# Side-chain changes in a minibinder against an NADP-dependent oxidoreductase

The modelled binding surface lay near the N-terminus of the target, an NADP-dependent oxidoreductase domain-containing protein from the Terrabacteria group. It comprised an exposed strand edge, the loop following it and one face of a helix, all covered by a 72-residue minibinder.

Target sequence: MQYRKLGRTGIKVSEISLGSWLTYGNVVEKAKAEKIIDQAYDVGINFFDTANVYAIGECEKIVGDALKKYPRESYVLATKVFWPMGDGVNDRGLSRKHVFEQLHSSLKRLKQDYVDIYYCHRFDTETPIDETLRTIEDFLRQGKVLYVGVSEWTAT

Starting binder: GLVFDQEPPLTAFRDGSDKVLIRRINKDMQEIIKLVEDGDEDGVTIKILSITKVGETDEFVTFRVRLRFRQN

Computed backbone of the complex, before any changes:
Amino acid sequence: MQYRKLGRTGIKVSEISLGSWLTYGNVVEKAKAEKIIDQAYDVGINFFDTANVYAIGECEKIVGDALKKYPRESYVLATKVFWPMGDGVNDRGLSRKHVFEQLHSSLKRLKQDYVDIYYCHRFDTETPIDETLRTIEDFLRQGKVLYVGVSEWTAT
Amino acid sequence: GLVFDQEPPLTAFRDGSDKVLIRRINKDMQEIIKLVEDGDEDGVTIKILSITKVGETDEFVTFRVRLRFRQN
């Protein structure tokens, strides 16, 4: 497995990364998903990407459970926030409230003290960008997030 | 026996044609499959049904890998 610098960061990731998939079923299907994650790690994949919205947090639990036996420093873990996690009017978007609540929920589901990369999954036209960035800056300062990313934002 | 599908997305650096990247993804996924099959005492068989490009950025191309699991 060859490794390359991720964008403009100082971290190196495998040439192939494994994302989360959205198919969930019974215990057997979850167990096989965990085995795929384990063998991806064993062949040298070190970049694992999920999101809070994938199966409403169940993806994060599976990824967290599969990776917890490995040294934390040996992999790069990313998750995301934006999409609705519930029916409440504040259960979506990139407000300080939703982002704060979802980072801490994601860390709990992942069973992690930090994620390497936290993505804003989509641009939120209803939240001032400075509110979102200040919230993520707090996480950077607290050591809960190491890098911030944008997934599908318009540059303007 | 159980039969079910899973569709893990794999992302590769954009340093070759789509055909080159699909060949690389196929090789890496076949290696992962062999290790899963060898370690599964219940006798699982896993087949790659398809590898389809689903997105790209300046730096990456993402493929959906459709897998069929067959448990005896």

All structures and binding outcomes here were computed, not measured. Each variant added mutations to the incumbent, the best binder so far, and was compared with it.

## P9→W and I32→W

The P9→W, I32→W variant was predicted to be a far weaker binder than the starting design. Binder P9 had lain against target G19, S20 and W21, and binder I32 against target I36, Q39, A40 and V43. No reliable pose emerged, perhaps because tryptophan overfilled one site or both.

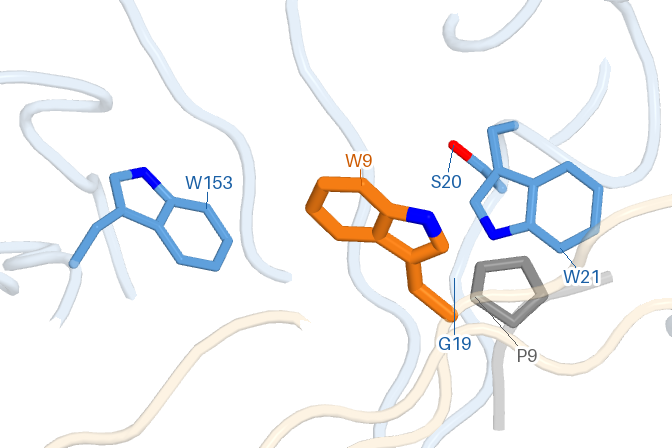
P9→W near target G19, S20 and W21, with the old side chain gray, the new one orange and target residues blue. Dashes in these pictures mark polar contacts in a single prediction; the text counts only contacts that most of the models share.

## F13→E and I25→F

For the F13→E, I25→F variant, the interface was predicted to bind far worse. Binder F13 had covered target R4, V13 and E15, while binder I25 only grazed target I16. Glutamate would replace that nonpolar cover with a like charge near target E15, although no dependable pose showed this.

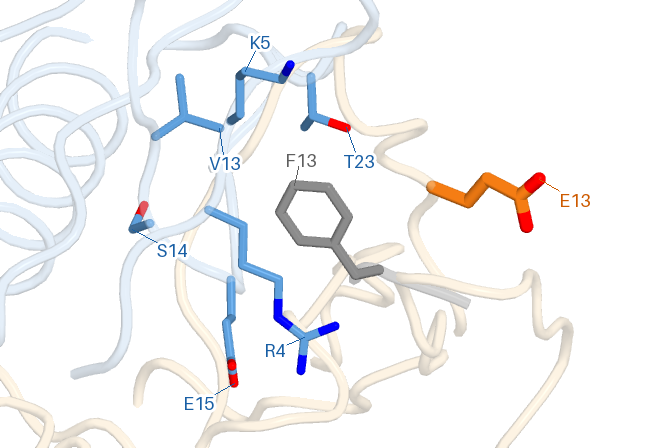
F13→E, overlaid on the earlier pose, near target R4, V13 and E15.

## L2→I and P8→K

With L2→I and P8→K, predicted binding weakened sharply. Binder L2 had touched target V28, and binder P8 had rested on target W21. The variant's placement was uncertain, but a flexible, charged lysine seemed a poor substitute for proline's ring against tryptophan.

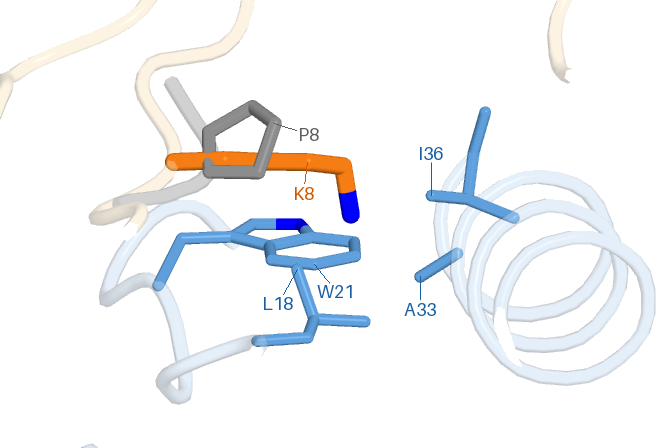
P8→K, overlaid on the earlier pose, near target L18 and W21.

## V36→L and D40→W

On introducing V36→L and D40→W, computed binding went down steeply. Binder V36 had nestled against target K35, I36 and Q39, and binder D40 had formed salt bridges with target K32 and K35. No convincing pose remained; lost charge pairing or added bulk could explain it.

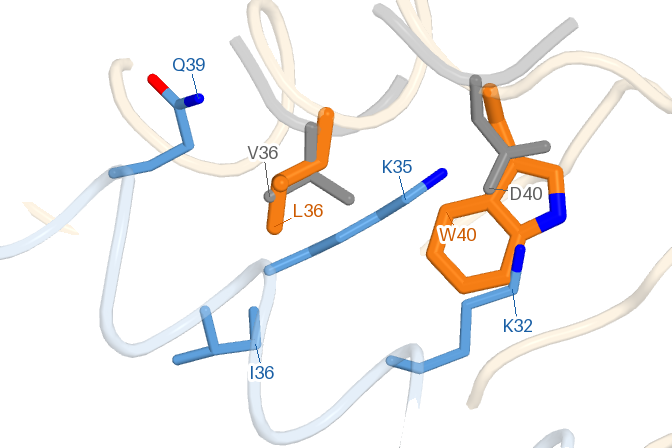
V36→L and D40→W, overlaid on the earlier pose, near target K32, K35, I36 and Q39.

## F13→W and E31→Q

F13→W and E31→Q, placed in the incumbent, shifted predicted binding very unfavorably. Binder E31 had leaned on target V43, and glutamine is similar in shape. Suspicion therefore fell on the larger ring at binder position 13, though there was no trustworthy pose to inspect.

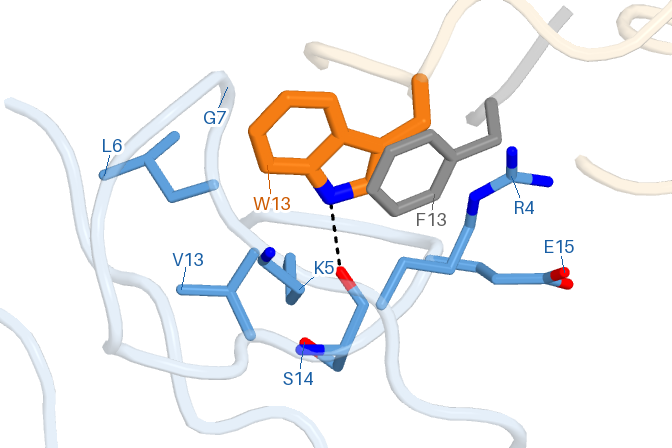
F13→W near target R4, V13 and E15.

## F13→W and R24→Q

Introduced together, F13→W and R24→Q gave a severely compromised predicted affinity. Binder R24 had touched target I16 and made a salt bridge with target E15, which neutral glutamine cannot do. The complex was again unresolved, and the repeat strengthened the case against tryptophan without isolating it.

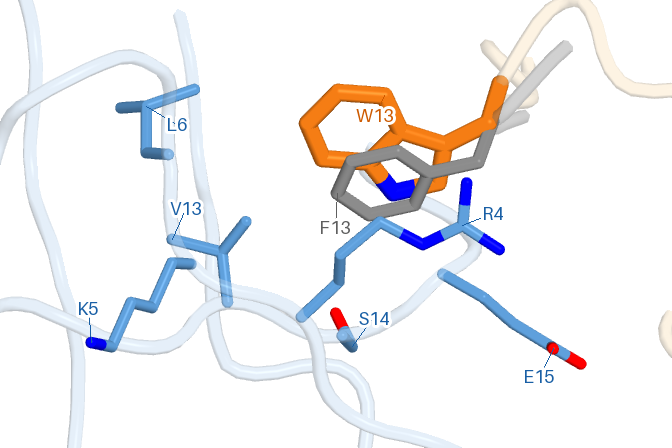
F13→W near target R4, S14 and E15.

## P9→S and E31→K

The P9→S, E31→K variant was a stronger predicted binder and became the incumbent. Binder S9 kept the backbone hydrogen bond to target G19 but gave up proline's packing, and binder K31 only brushed target V43. These contacts did not explain the gain, though serine's backbone NH, absent in proline, may suit strand pairing.

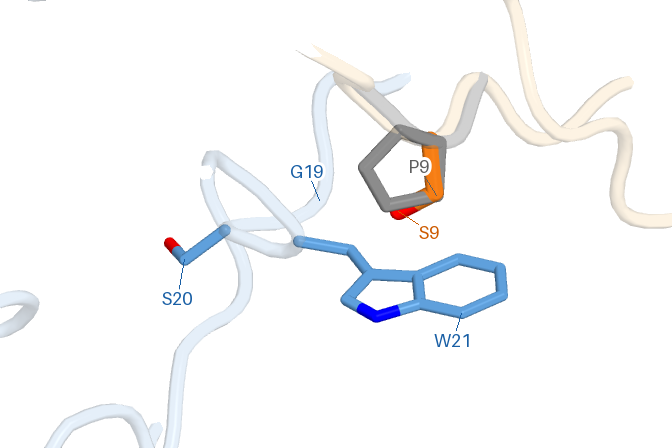
P9→S near target G19, S20 and W21.

## S9→L and R24→F

For the S9→L, R24→F variant, the modelled interface bound far worse, with no credible pose. Binder S9 had paired with target G19, where leucine may have been too large. Binder R24 had sat between attractive target E15 and repulsive target R4, and phenylalanine would remove both charge interactions.

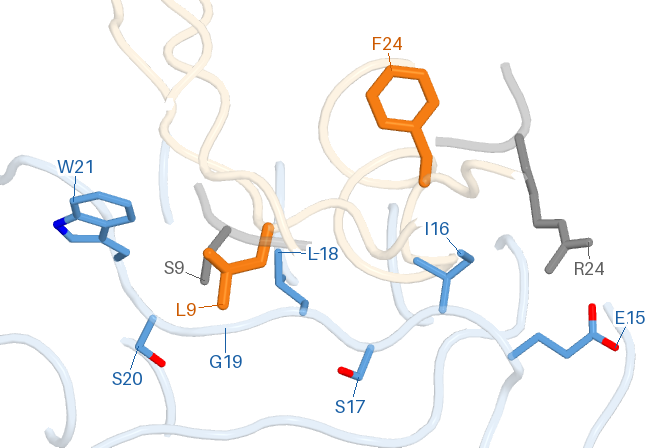
S9→L and R24→F, overlaid on the earlier pose, near target E15, I16, G19 and W21.

## L10→A and I32→L

With L10→A and I32→L, predicted binding weakened greatly, leaving the pose uncertain. Alanine would forfeit much of binder L10's hydrophobic contact with target I16 and L18. Leucine branches differently from binder I32 and may also have fitted the target helix less well.

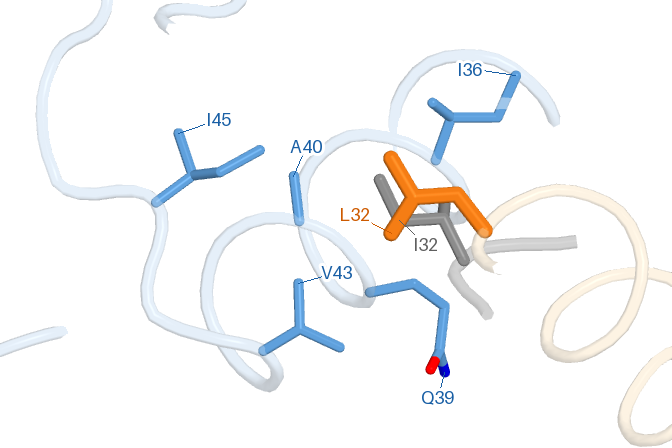
I32→L near target I36, Q39, A40 and V43.

## K19→E and G39→E

After K19→E and G39→E, predicted binding went up, and both mutations were carried forward. Binder G39 had scarcely reached target K35, whereas glutamate hydrogen-bonded to target Q39. Binder D42 also gained a salt bridge with target K32. These polar links plausibly helped, while binder position 19 made no lasting contact with either side chain.

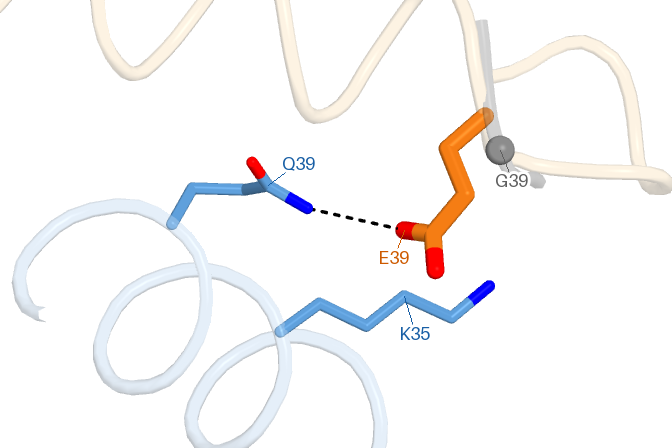
G39→E near target K35 and Q39.

## F13→R and F69→Y

F13→R and F69→Y shifted computed binding strongly for the worse, and no pose could be trusted. Arginine would put positive charge beside target R4, where binder F13 had lain. Binder F69 had contacted target K32 and I36, a largely nonpolar setting in which tyrosine's hydroxyl might lack a partner.

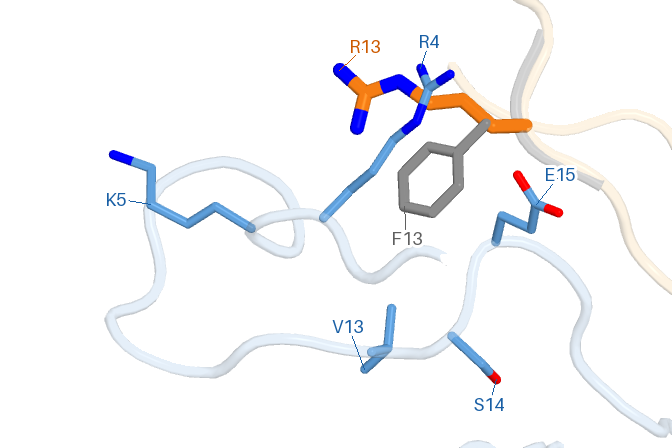
F13→R, overlaid on the earlier pose, near target R4, V13 and E15.

## L35→T and V36→Q

L35→T and V36→Q gave a badly compromised predicted affinity. Binder T35 still touched target Q39. Binder Q36 stayed against target K35 and hydrogen-bonded to the backbone of target K32, but lost valine's contacts with target I36 and Q39. The new bond apparently could not replace that packing.

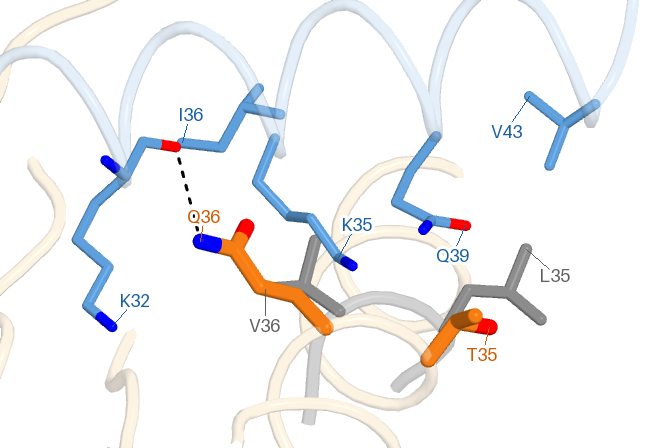
L35→T and V36→Q near target K32, K35, I36 and Q39.

## D28→V and T52→V

The D28→V, T52→V variant was predicted to be a stronger binder and replaced the incumbent. Binder D28 had hardly met target M1 and I16, but valine settled against both, a sensible match for hydrophobic neighbors. Binder position 52 had no persistent target contact before or after, so any contribution was probably indirect.

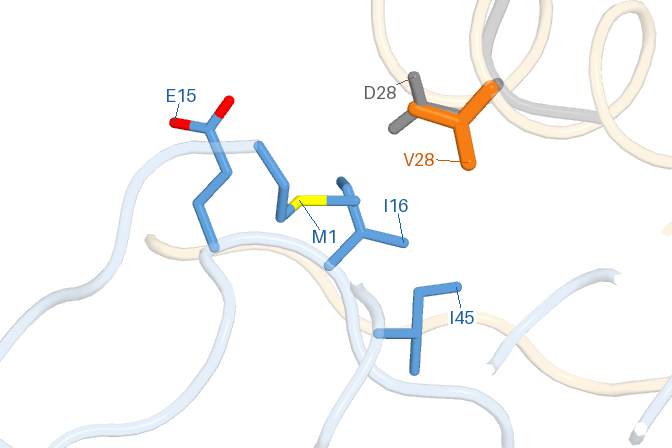
D28→V near target M1 and I16.

## L10→F and L35→P

For the L10→F, L35→P variant, the interface was predicted to bind about as well, and the incumbent stayed. Binder F10 retained contact with target I16 and L18, and binder P35 with target Q39. Binder I25, K31 and V36 lost their respective contacts with target I16, V43 and I36, possibly because proline disturbed their helix.

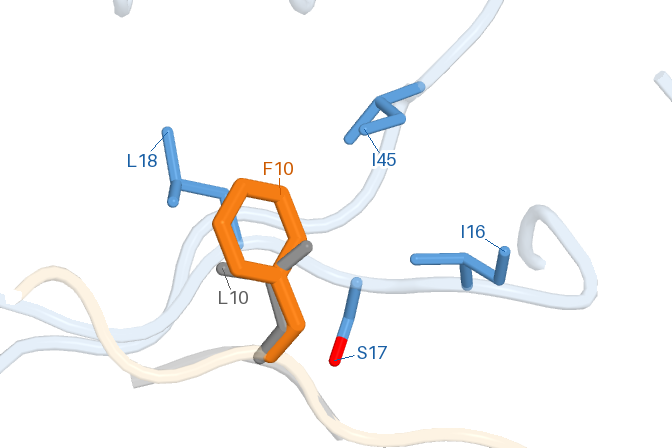
L10→F near target I16 and L18.

## R24→Y and F69→M

With R24→Y and F69→M, predicted binding held roughly steady, and neither was kept. Binder Y24 still touched target I16, hydrogen-bonded to target E15 and removed the like charge near target R4. Binder M69 preserved contact with target K32 and I36. Elsewhere, binder S9 gained packing against target G19, while binder E59 and R64 let go of target G7 and L22, so gains and losses may have cancelled.

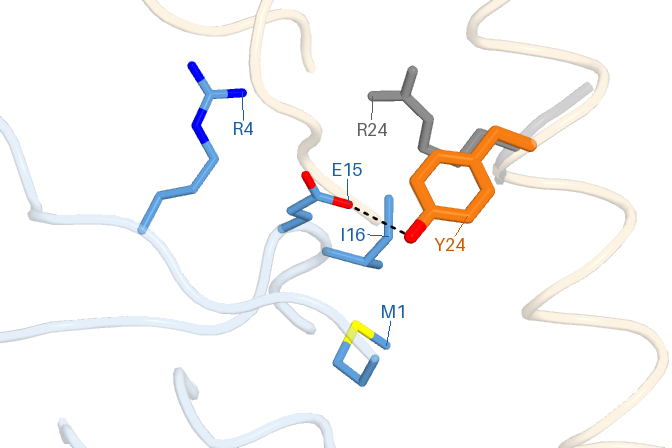
R24→Y near target R4, E15 and I16.

## V28→D and L35→K

Following V28→D and L35→K, computed binding went down. Binder K35 kept contact with target Q39, reached target V43 and formed a salt bridge with target D42. Restoring aspartate at binder position 28, however, loosened the hold on target M1 and I16, which probably outweighed those additions.

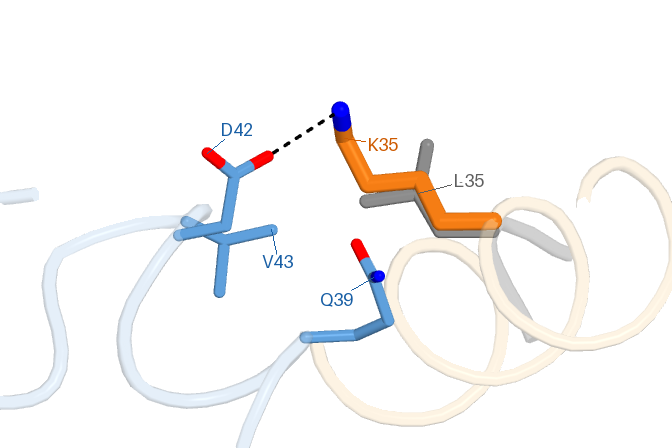
L35→K near target Q39, D42 and V43.

## I32→A and D42→E

I32→A and D42→E moved predicted binding in a strongly unfavorable direction. Binder E42 preserved the salt bridge with target K32. Binder A32 reached only target Q39, abandoning target I36, A40 and V43, so lost hydrophobic contact was the likelier cause.

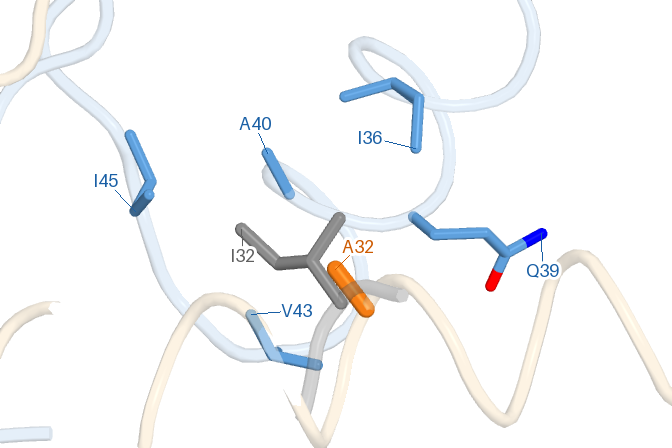
I32→A near target I36, Q39, A40 and V43.

## D5→S and V36→W

D5→S and V36→W left the predicted affinity heavily compromised. Binder S5 lost aspartate's faint contact with target T23. Binder W36 kept valine's partners and added packing and a hydrogen bond to the backbone of target K32. Yet binder L2 lost target V28, binder V44 lost target K32, and binder E39 approached the like-charged target D42, suggesting that the large ring displaced its surroundings.

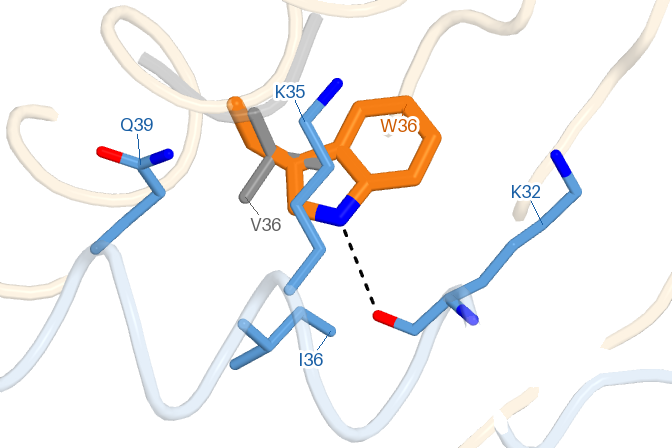
V36→W near target K32, K35, I36 and Q39.

## What the predictions favor against this target

The best design carried P9→S, K19→E, D28→V, E31→K, G39→E and T52→V. It had a confidently modelled interface and was predicted to bind far better than the start.

Final binder: GLVFDQEPSLTAFRDGSDEVLIRRINKVMQKIIKLVEDEDEDGVTIKILSIVKVGETDEFVTFRVRLRFRQN

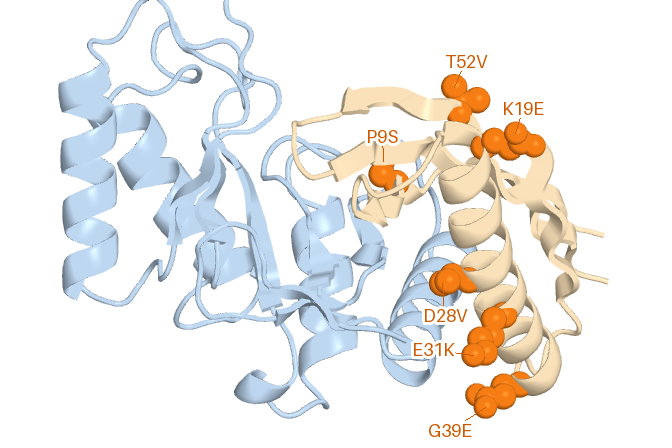
The final complex, with the target pale blue, the binder pale orange and the changed side chains as orange spheres.

Because mutations came in pairs, individual preferences remained inferences. Along the target's strand edge, the predictions favored backbone pairing through binder positions 9, 11 and 13. They preferred a small residue at 9, a large hydrophobic one at 10 against target I16 and L18, and phenylalanine at 13.

Against the target helix, they favored compact, β-branched hydrophobic side chains, namely binder I32 and V36, with phenylalanine or methionine at 69. Binder V28 suited nonpolar target M1 and I16. At the rim, acidic binder residues 40 and 42 complemented the target's K32 and K35 patch, and binder E39 reached target Q39.

The predictions argued against bulk at binder position 9, charge or tryptophan at 13, aspartate at 28, and reshaping 32 or 36. A new hydrogen bond or salt bridge did not appear to repay the loss of well-fitted hydrophobic packing.